We start with an antibody Fv whose heavy and light chains sit against a helix, a strand and the adjoining loops of the OCT domain of the GTPase Obg from Acetivibrio thermocellus. All structures here are predictions, and every change in binding is computed from them rather than measured.

The target sequence is: YTAVEEEPFNIRKENGVFVVEGSWVQRLVRSVNFDNYESLQYFQRAIRRKGIVDALESMGINEGDTVRMYDLEFEYFR

The starting design is: VH: QVQLVQSGAEVKKPGASVKVSCKAFGYTFLKHQMHWVRQAPGQGLEWVGWIRPADAKTNYAQKFQGRVTMTRDTSISTAYMELSRLRSDDTAVYYCARSAIMLFALDIWGQGTMVTVSS VL: DIQMTQSPSSVSASVGDRVTIACRASESVSDGLNWYQQRPGKAPQLLIYAASNLHSGVPSRFSGSGSGTDFTLTINSLQPEDFATYYCQQVLSSSWTFGGGTKLEIK

This is the structural model for those sequences.
């Protein structure tokens, strides 16, 4: 298994929006077809495995809050 | 607070066109797809297609390709569906419904617009 | 297009009963299946998304299960307000399709 995390992410809160940044996040967002169900499910699994969902929750995100990842904005749902 | 309000009932003759509007309230119009679903009297639900407000991209059910046009006016948070060359079997209630990007589901629906096509 | 077949087309049941409604897809839709409730004269309302996830505000007596081609909506302890028509919907393909509906009548 890989013991080194090559590409960290960071999260900041700006005007009520949770902004997630990092090169890995940018590449993921660019690779996903958000009009395709299976592609979007892959995206959701990927951000969960990366620890992004856990980090958002530790920062107090609630359902309906906005998450931004570069050009993508979406409402958080459990 | 989140709601979709549609235009009123329409009565049309065969061969005409109809344009139904759907105004969004209480959410960011540009961040959700708007779908259209119809229901003929006593029948089930039939998906017509969607429009993405941010860039006006559309995706229509094959049955309606060439007769349906979906548009939007982002300045008033309103989506439109126009159906041309109407026939009597287009008589139905037409619903708009939004889809949240992460849900792939129609979580908020308009009240419906009855379109009656009769000679 | 992926065809969705619901059964039964109608069912009568008593308050407190457990009711099961089936939905079958003509090809695998993975877990890309939603359930809607439509009360008479009203717009549909989302109940369940991604086969088994309850939408916000939906009572816990509703549950969904299945994947692939065979799906089930279950209502435990049927209530008078559950009188409605229920529709499944696949969202796996670019052309979303609904089942034909199941009308639930409460005696």
């Amino acid at each position: 298994y890989t013991a080194v995390e090559e590409e960290p992410f960071n999260i900041r809160k700006e005007n009520g929006v949770f902004v997630v940044e990092g090169s890995w996040v940018q590449r993921l967002v660019r690779s996903v077809n958000f009009d395709n169900y299976e592609s979007l499910q892959y995206f959701q699994r990927a951000i969960r495995r990366k620890g992004i969902v856990d980090a958002l929750e530790s920062m107090g995100i609630n359902e309906g809050d906005t998450v931004r990842m570069y050009d993508l904005e979406f409402e958080y749902f459990r | 607070q989140v709601q979709l309000v549609q235009s009123g009932a329409e009565v049309k003759k065969p061969g005409a066109s109809v344009k139904v509007s759907c105004k969004a309230f209480g959410y960011t119009f540009l961040k959700h797809q708007m779908h259209w679903v119809r229901q003929a009297p006593g029948q089930g639900l039939e998906w017509v297609g969607w429009i993405r407000p941010a860039d006006a991209k559309t995706n229509y059910a094959q049955k309606f390709q060439g007769r349906v046009t979906m548009t939007r006016d982002t300045s008033i948070s309103t989506a439109y569906m126009e159906l041309s060359r109407l026939r009597s079997d287009d008589t139905a209630v037409y619903y708009c419904a939004r889809s949240a990007i992460m849900l792939f589901a129609l979580d908020i629906w308009g009240q419906g617009t009855m379109v009656t096509v009769s000679s | 297009d992926i065809q969705m077949t619901q059964s039964p087309s109608s069912v009568s049941a008593s308050v407190g009963d457990r009711v099961t409604i089936a939905c079958r897809a003509s090809e695998s839709v993975s877990d890309g299946l939603n359930w809607y409730q439509q009360r008479p004269g009203k717009a549909p309302q989302l109940l369940i998304y991604a086969a088994s996830n309850l939408h916000s505000g939906v009572p816990s007596r509703f549950s969904g299960s299945g994947s692939g081609t065979d799906f089930t909506l279950t209502i435990n302890s049927l209530q008078p307000e559950d009188f409605a028509t229920y529709y499944c919907q696949q969202v796996l393909s670019s052309s979303w399709t609904f089942g034909g509906g199941t009308k639930l009548e409460i005696k």

Binder residues carry H: or L: for the heavy or light chain, target residues have no prefix, and numbering runs sequentially along each chain.

CDR-H3 occupies the middle of the interface. H:Met102 lies against Leu40, Phe43, Gln44 and Phe74, while H:Phe104 rests on Asp35, Asn36, Tyr37 and Leu40. Around them, H:Gln33, H:Trp50, H:Arg52 and H:Lys57 gather at Asp35, H:Lys31 pairs with Glu73, and the light chain covers Tyr37 and Glu38.

The first mutant, H:Arg98Tyr, scores below the starting design, which remains the current lead. The arginine, at the base of CDR-H3, only grazes Glu75, and the tyrosine finds no lasting contact. Yet the binder adopts a different pose, so this position may matter for how it supports the loop.

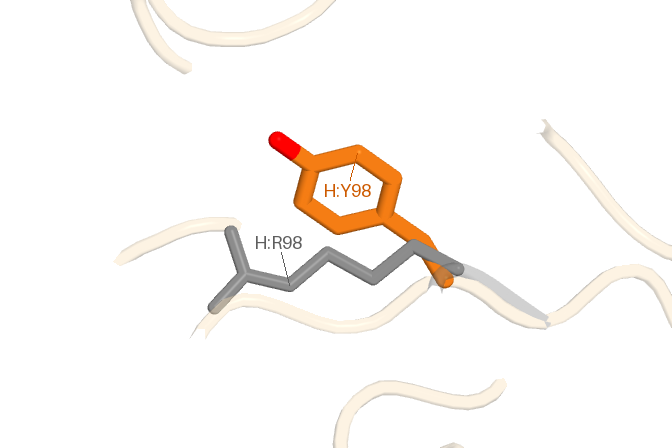
H:Arg98Tyr is shown with the old binder laid onto the new pose, old side chain gray and new one orange; target residues, blue in close-ups, are too distant to be drawn here. Each close-up shows one of several predicted models, with close polar atoms joined by dashes; only those that persist from model to model count as bonds in the text.

Combining H:Arg52Asn with H:Ile101Thr also scores below the current lead. In CDR-H2, a salt bridge to Asp35 dwindles to a marginal touch. In CDR-H3, threonine lies against Phe74 where isoleucine met Phe34. H:Met102 also loses hold of Gln44, and H:Lys31 stops resting on Glu73. Either the missing charge or the smaller, more polar side chain could be responsible.

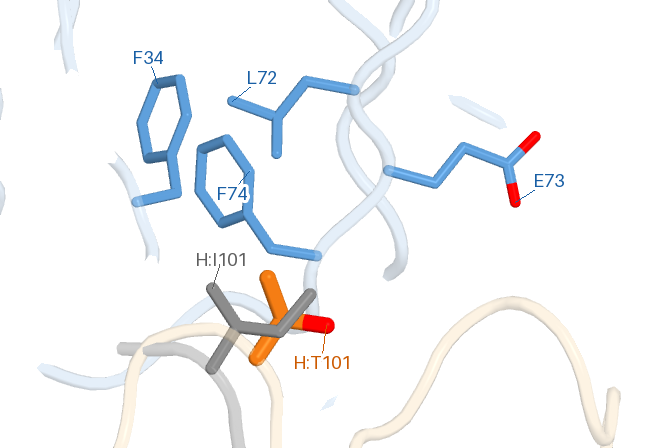
The H:Ile101Thr edit is shown with target Phe34, Leu72, Glu73 and Phe74.

With H:Lys31Asn and H:Met102Glu together, the mutant scores far below the current lead. The edits remove the lysine that pairs with Glu73 and put an acid where methionine meets Leu40, Phe43 and Phe74. No reliable pose emerges, so we have no new contacts to read, and this pair alone cannot separate the two effects.

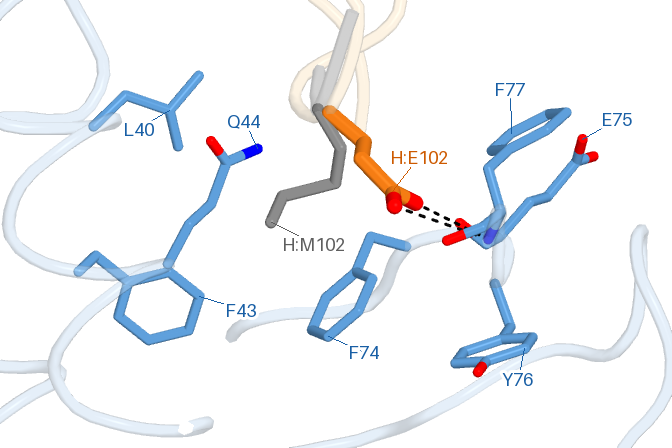
The H:Met102Glu edit appears among target residues including Leu40, Phe43, Gln44 and Phe74.

H:Lys57Arg, in CDR-H2, scores about level with the current lead and is not kept. Although the positive charge remains, arginine does not maintain the lysine's salt bridge to Asp35. Elsewhere H:Thr28 gains a hydrogen bond to Glu73, while some packing on Glu73 and Gln44 goes. This particular bridge seems dispensable, perhaps because H:Arg52 already pairs with the same acid.

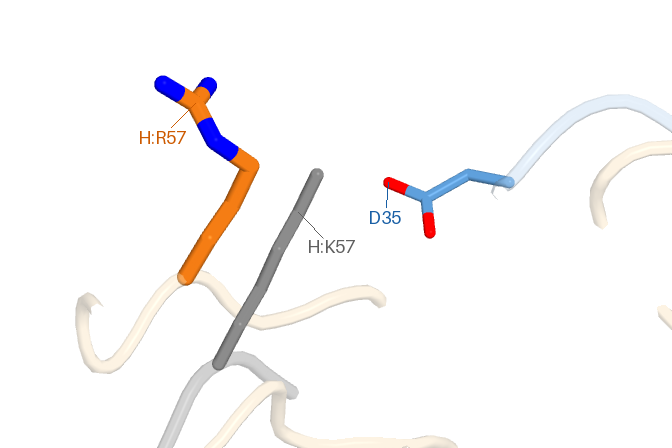
H:Lys57Arg is drawn with target Asp35.

The edit H:Ile101Leu makes little difference to the score, and the current lead stands. The side chain exchanges Phe34 for Phe74. H:His32 picks up Glu75 and H:Met102 shifts its packing from Gln44 to Phe77, while H:Gln33 and H:Trp50 let go of Asp35. Either hydrophobic isomer finds an aromatic partner, and the surrounding gains and losses appear to cancel.

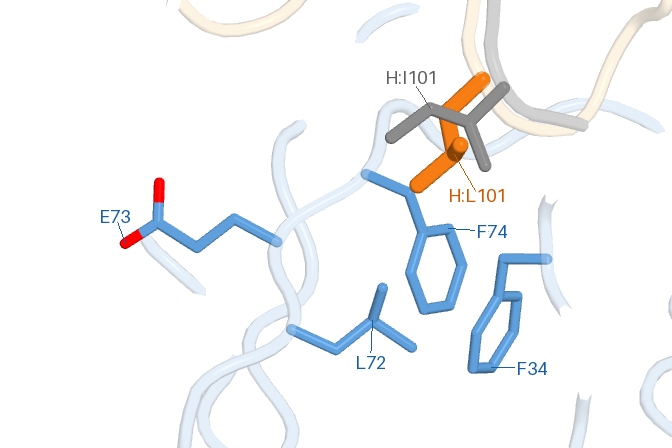
H:Ile101Leu is shown beside target Phe34, Leu72, Glu73 and Phe74.

On its own, H:Met102Glu scores far below the current lead. Again the complex cannot be placed with confidence, so this edit is enough for a large drop without any change at H:Lys31. Methionine sits in a mostly hydrophobic patch between the target's helix and strand. A carboxylate there would probably give up its water without finding a compensating positive charge.

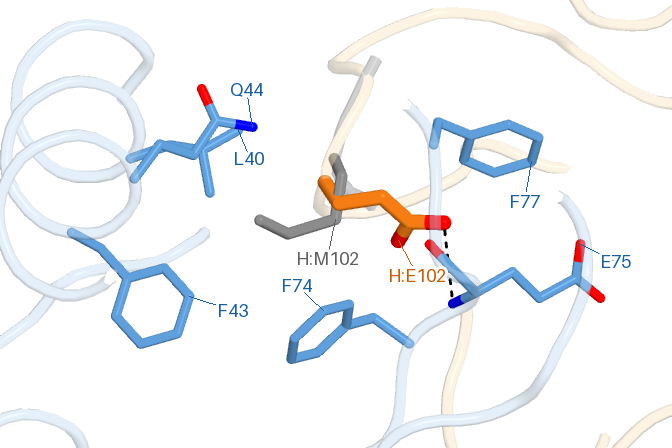
H:Met102Glu is drawn with target Leu40, Phe43, Gln44, Phe74, Glu75 and Phe77.

In CDR-L3, L:Leu92Lys scores on a par with the current lead and is set aside. Lysine keeps the leucine's contact with Glu38 and adds a salt bridge. Meanwhile H:Lys31 gains a hydrogen bond to Thr66, and heavy-chain packing on Glu73 and Gln44 is lost. A new charge pair need not improve predicted binding when other contacts shift with it.

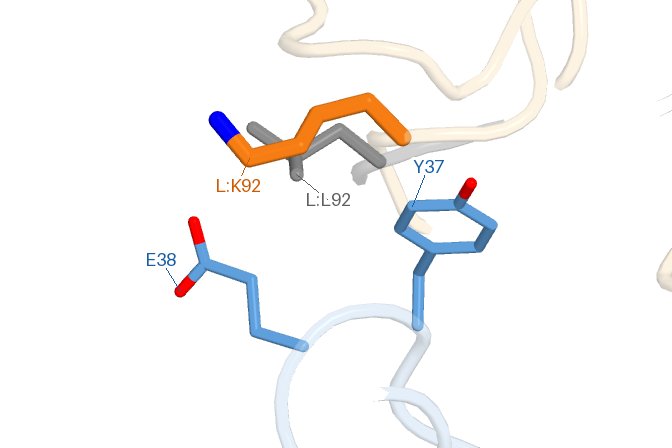
L:Leu92Lys appears with target Tyr37 and Glu38.

H:Lys31Leu, in CDR-H1, also scores about the same, so lysine stays. Leucine still leans on Glu73 but cannot form the salt bridge. H:Met102 and L:Tyr49 gain contact with Phe77, L:Tyr49 bonds to the Arg78 backbone, and H:Gln33 loses its bond to Asp35. The charge at this position does not look essential.

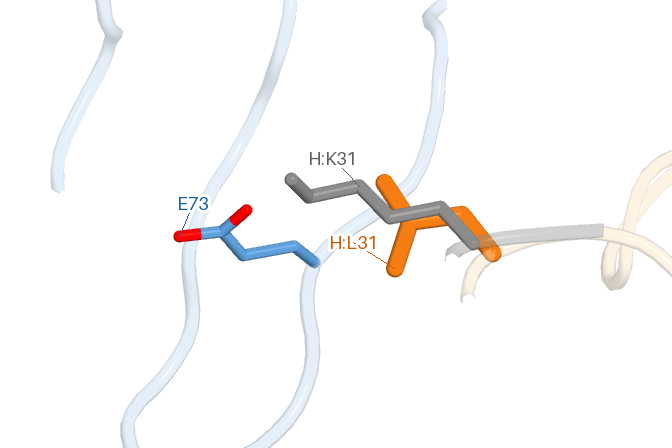
H:Lys31Leu is shown next to target Glu73.

The mutant H:Phe104Asn scores below the current lead. Phenylalanine spreads across Asp35, Asn36, Tyr37 and Leu40, whereas asparagine reaches only Tyr37. Packing on Glu73 and Glu38 is lost too, and new contacts elsewhere with Phe74, Tyr37 and Phe77 do not make up the difference. A small amide probably cannot cover the start of the helix as a broad ring does.

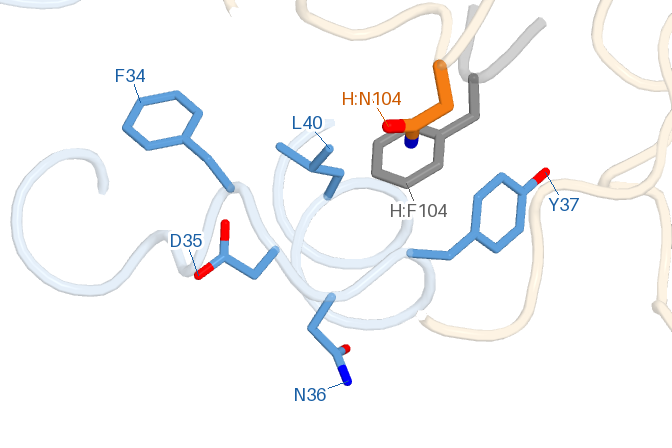
H:Phe104Asn is drawn among target Phe34, Asp35, Asn36, Tyr37 and Leu40.

Together, H:His32Phe and H:Arg98Lys score slightly above the current lead, and both are carried forward. The old histidine, in CDR-H1, and the old arginine each brush Glu75. Now phenylalanine brushes Glu73, lysine has no stable partner on the target, and H:Lys31 loses its packing on Glu73. These contacts do not explain the small gain, and neither edit can be credited alone.

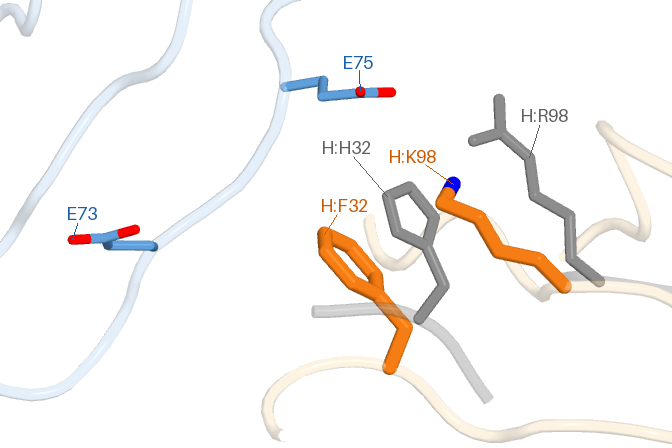
H:Arg98Lys and H:His32Phe are shown with target Glu73 and Glu75.

Made on that background, L:Val91Trp scores far below the current lead. Valine in CDR-L3 sits directly against Tyr37, and with tryptophan there is no trustworthy pose to inspect. A plausible reading is that the space beside Tyr37 accepts a compact side chain but has no room for an indole.

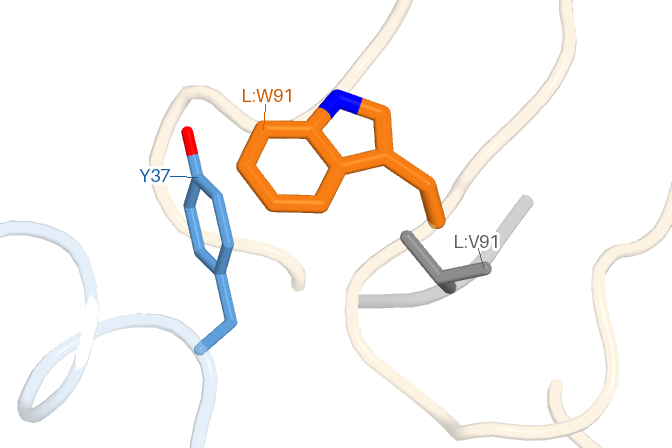
L:Val91Trp appears with target Tyr37.

L:Ser30Lys scores above the current lead and takes its place. Serine in CDR-L1 makes no consistent contact, but the longer lysine lies along Glu38 and forms a salt bridge with it. Its neighbour L:Asp31 also gains packing against Tyr37. The likely benefit is that an idle position now reaches an acid on the helix with a complementary charge.

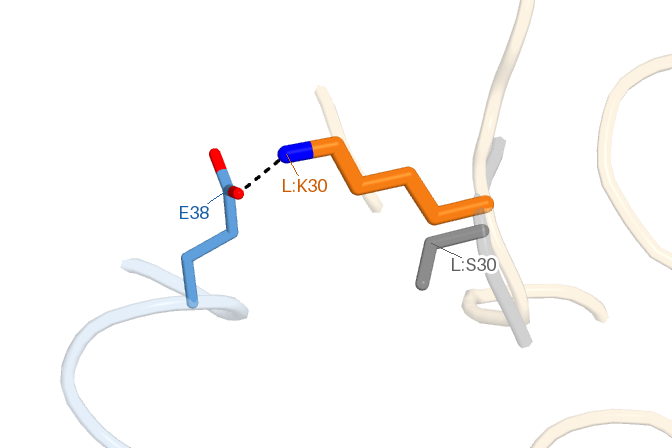
L:Ser30Lys is drawn with target Glu38.

Adding a hydroxyl through H:Phe104Tyr gives a mutant that scores below the current lead. The ring keeps Tyr37 and Leu40, but its packing on Asp35 and Asn36 gives way to hydrogen bonds with the backbone of Phe34, Asp35 and Asn36. Among other shifts, H:Ile101 replaces H:Met102 against Leu40, and L:Leu92 replaces L:Asp31 in packing on Tyr37. Accommodating the hydroxyl may cost more than its bonds return. As with asparagine, a more polar residue does less well here.

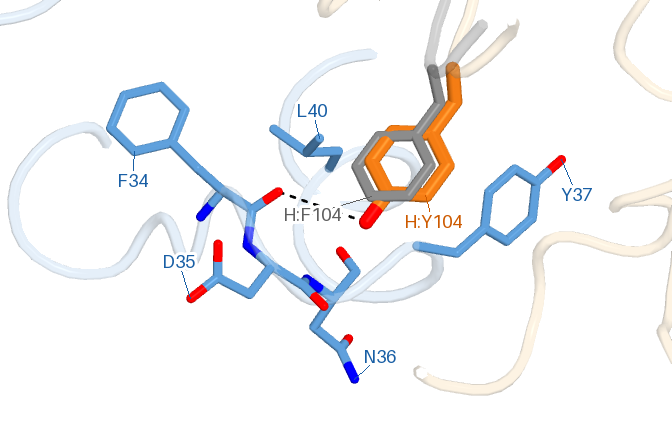
H:Phe104Tyr is shown among target Phe34, Asp35, Asn36, Tyr37 and Leu40.

H:Lys31Arg leaves the score essentially unchanged and is not retained. In the current lead, lysine bonds to the Asp71 backbone and rests on Glu73. Arginine does both and adds a salt bridge to Glu73, while other residues gain contacts with Glu75, Phe74 and Arg78. The extra contacts bring no evident reward, which fits the tolerance this position showed for leucine.

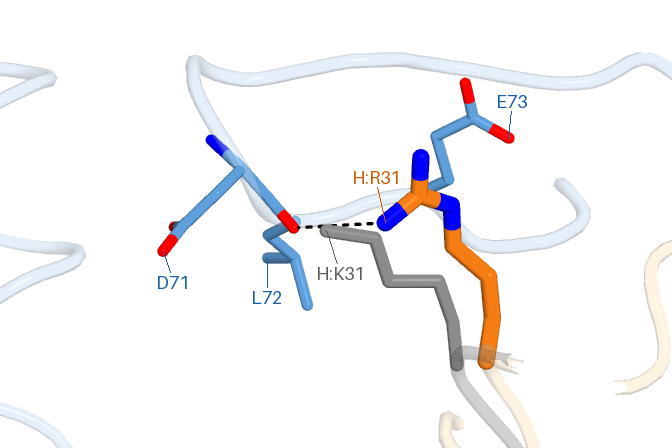
H:Lys31Arg appears beside target Asp71, Leu72 and Glu73.

With H:Ala100Ser, the design scores slightly above the current lead, and the edit is kept. By this stage the CDR-H3 alanine has no persistent contact, and serine only just reaches Phe77. On the light chain, L:Asp31 gains a hydrogen bond to Gln41. The small benefit may therefore be indirect, through a subtle change in how the binder sits.

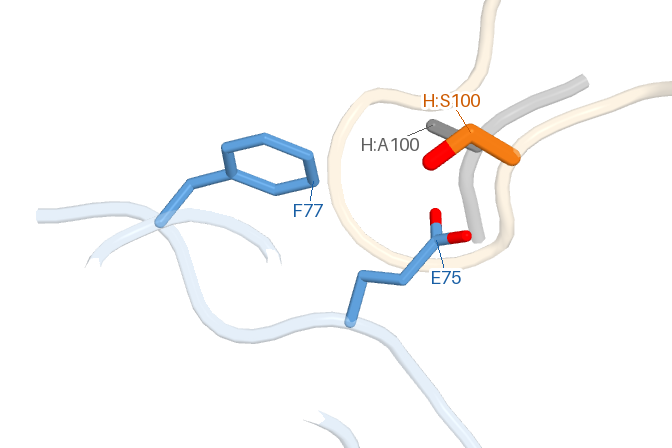
H:Ala100Ser is drawn with target Glu75 and Phe77.

H:Met102Trp scores far above the current lead and replaces it. Tryptophan preserves the backbone hydrogen bond to Gln44 and the contacts with Gln44 and Phe74. It gives up Leu40 and Phe43, reaches Ile47, Tyr76 and Phe77, and hydrogen bonds to the Phe77 backbone. H:Phe32 and H:Ile101 also settle against Phe74, and L:Ser56 bonds to Glu63. The indole seems to span the gap between helix and strand more fully, offering the broad nonpolar surface that glutamate lacks along with a well-placed NH.

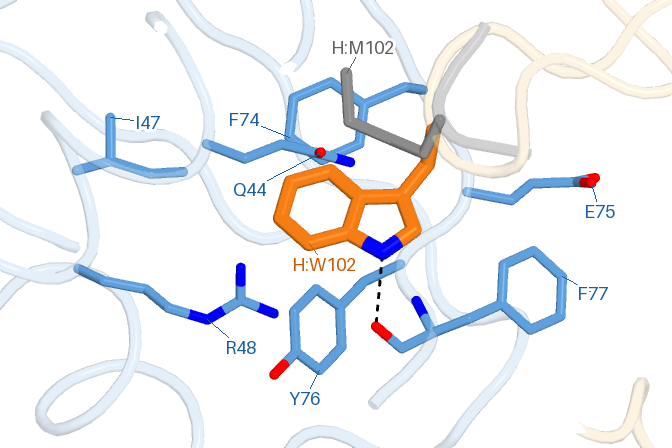
H:Met102Trp is shown among target residues including Gln44, Ile47, Phe74, Tyr76 and Phe77.

L:Leu33Val scores about even with the current lead, so leucine remains. Neither side chain at this CDR-L1 position engages the target steadily. H:Lys31 loses its hydrogen bond to the Asp71 backbone, with little apparent consequence.

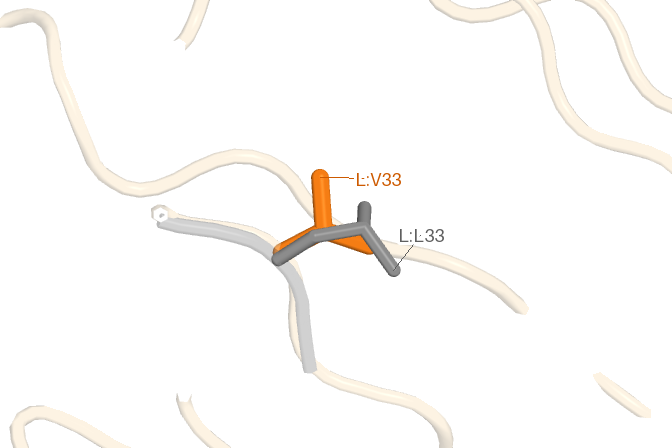
L:Leu33Val is shown with no target residue near enough to be drawn.

The best design overall carries H:His32Phe, H:Arg98Lys, H:Ala100Ser, H:Met102Trp and L:Ser30Lys. It scores far above the start in predicted binding, and its interface is modelled with confidence.

Its sequence is: VH: QVQLVQSGAEVKKPGASVKVSCKAFGYTFLKFQMHWVRQAPGQGLEWVGWIRPADAKTNYAQKFQGRVTMTRDTSISTAYMELSRLRSDDTAVYYCAKSSIWLFALDIWGQGTMVTVSS VL: DIQMTQSPSSVSASVGDRVTIACRASESVKDGLNWYQQRPGKAPQLLIYAASNLHSGVPSRFSGSGSGTDFTLTINSLQPEDFATYYCQQVLSSSWTFGGGTKLEIK

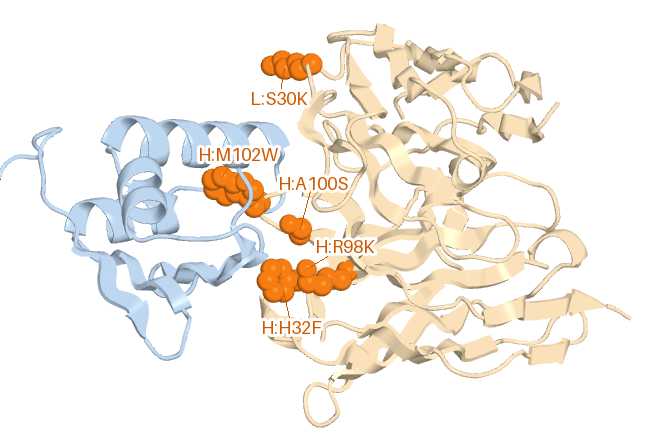
The whole final complex is shown with the target pale blue, the binder pale orange and the side chains that differ from the start as orange spheres.

So what does this target want from a binder? The predictions favor an aromatic, hydrophobic core in CDR-H3. Above all they favor H:Trp102, lying between Gln44 and Ile47 on one side and Phe74, Tyr76 and Phe77 on the other. H:Phe104 supplies a plain nonpolar ring against Tyr37 and Leu40, position H:101 accepts isoleucine or leucine, and the compact L:Val91 suits the space beside Tyr37.

Around that core, the predictions favor positive charge facing the target's acids, but selectively. L:Lys30 opposite Glu38 helps, whereas salt bridges from H:31, H:57 and L:92 come and go with little effect. H:Arg52 opposite Asp35 is sensible to keep, although its role is never isolated. The same caution applies to a basic residue at H:98, and serine at H:100 is only a small refinement.

The changes to avoid, by these predictions, are an acid at H:102, a smaller or more polar residue at H:104, tryptophan at L:91 and tyrosine at H:98. On this surface, a well-fitted nonpolar core appears to matter more than simply adding hydrogen bonds and charge pairs.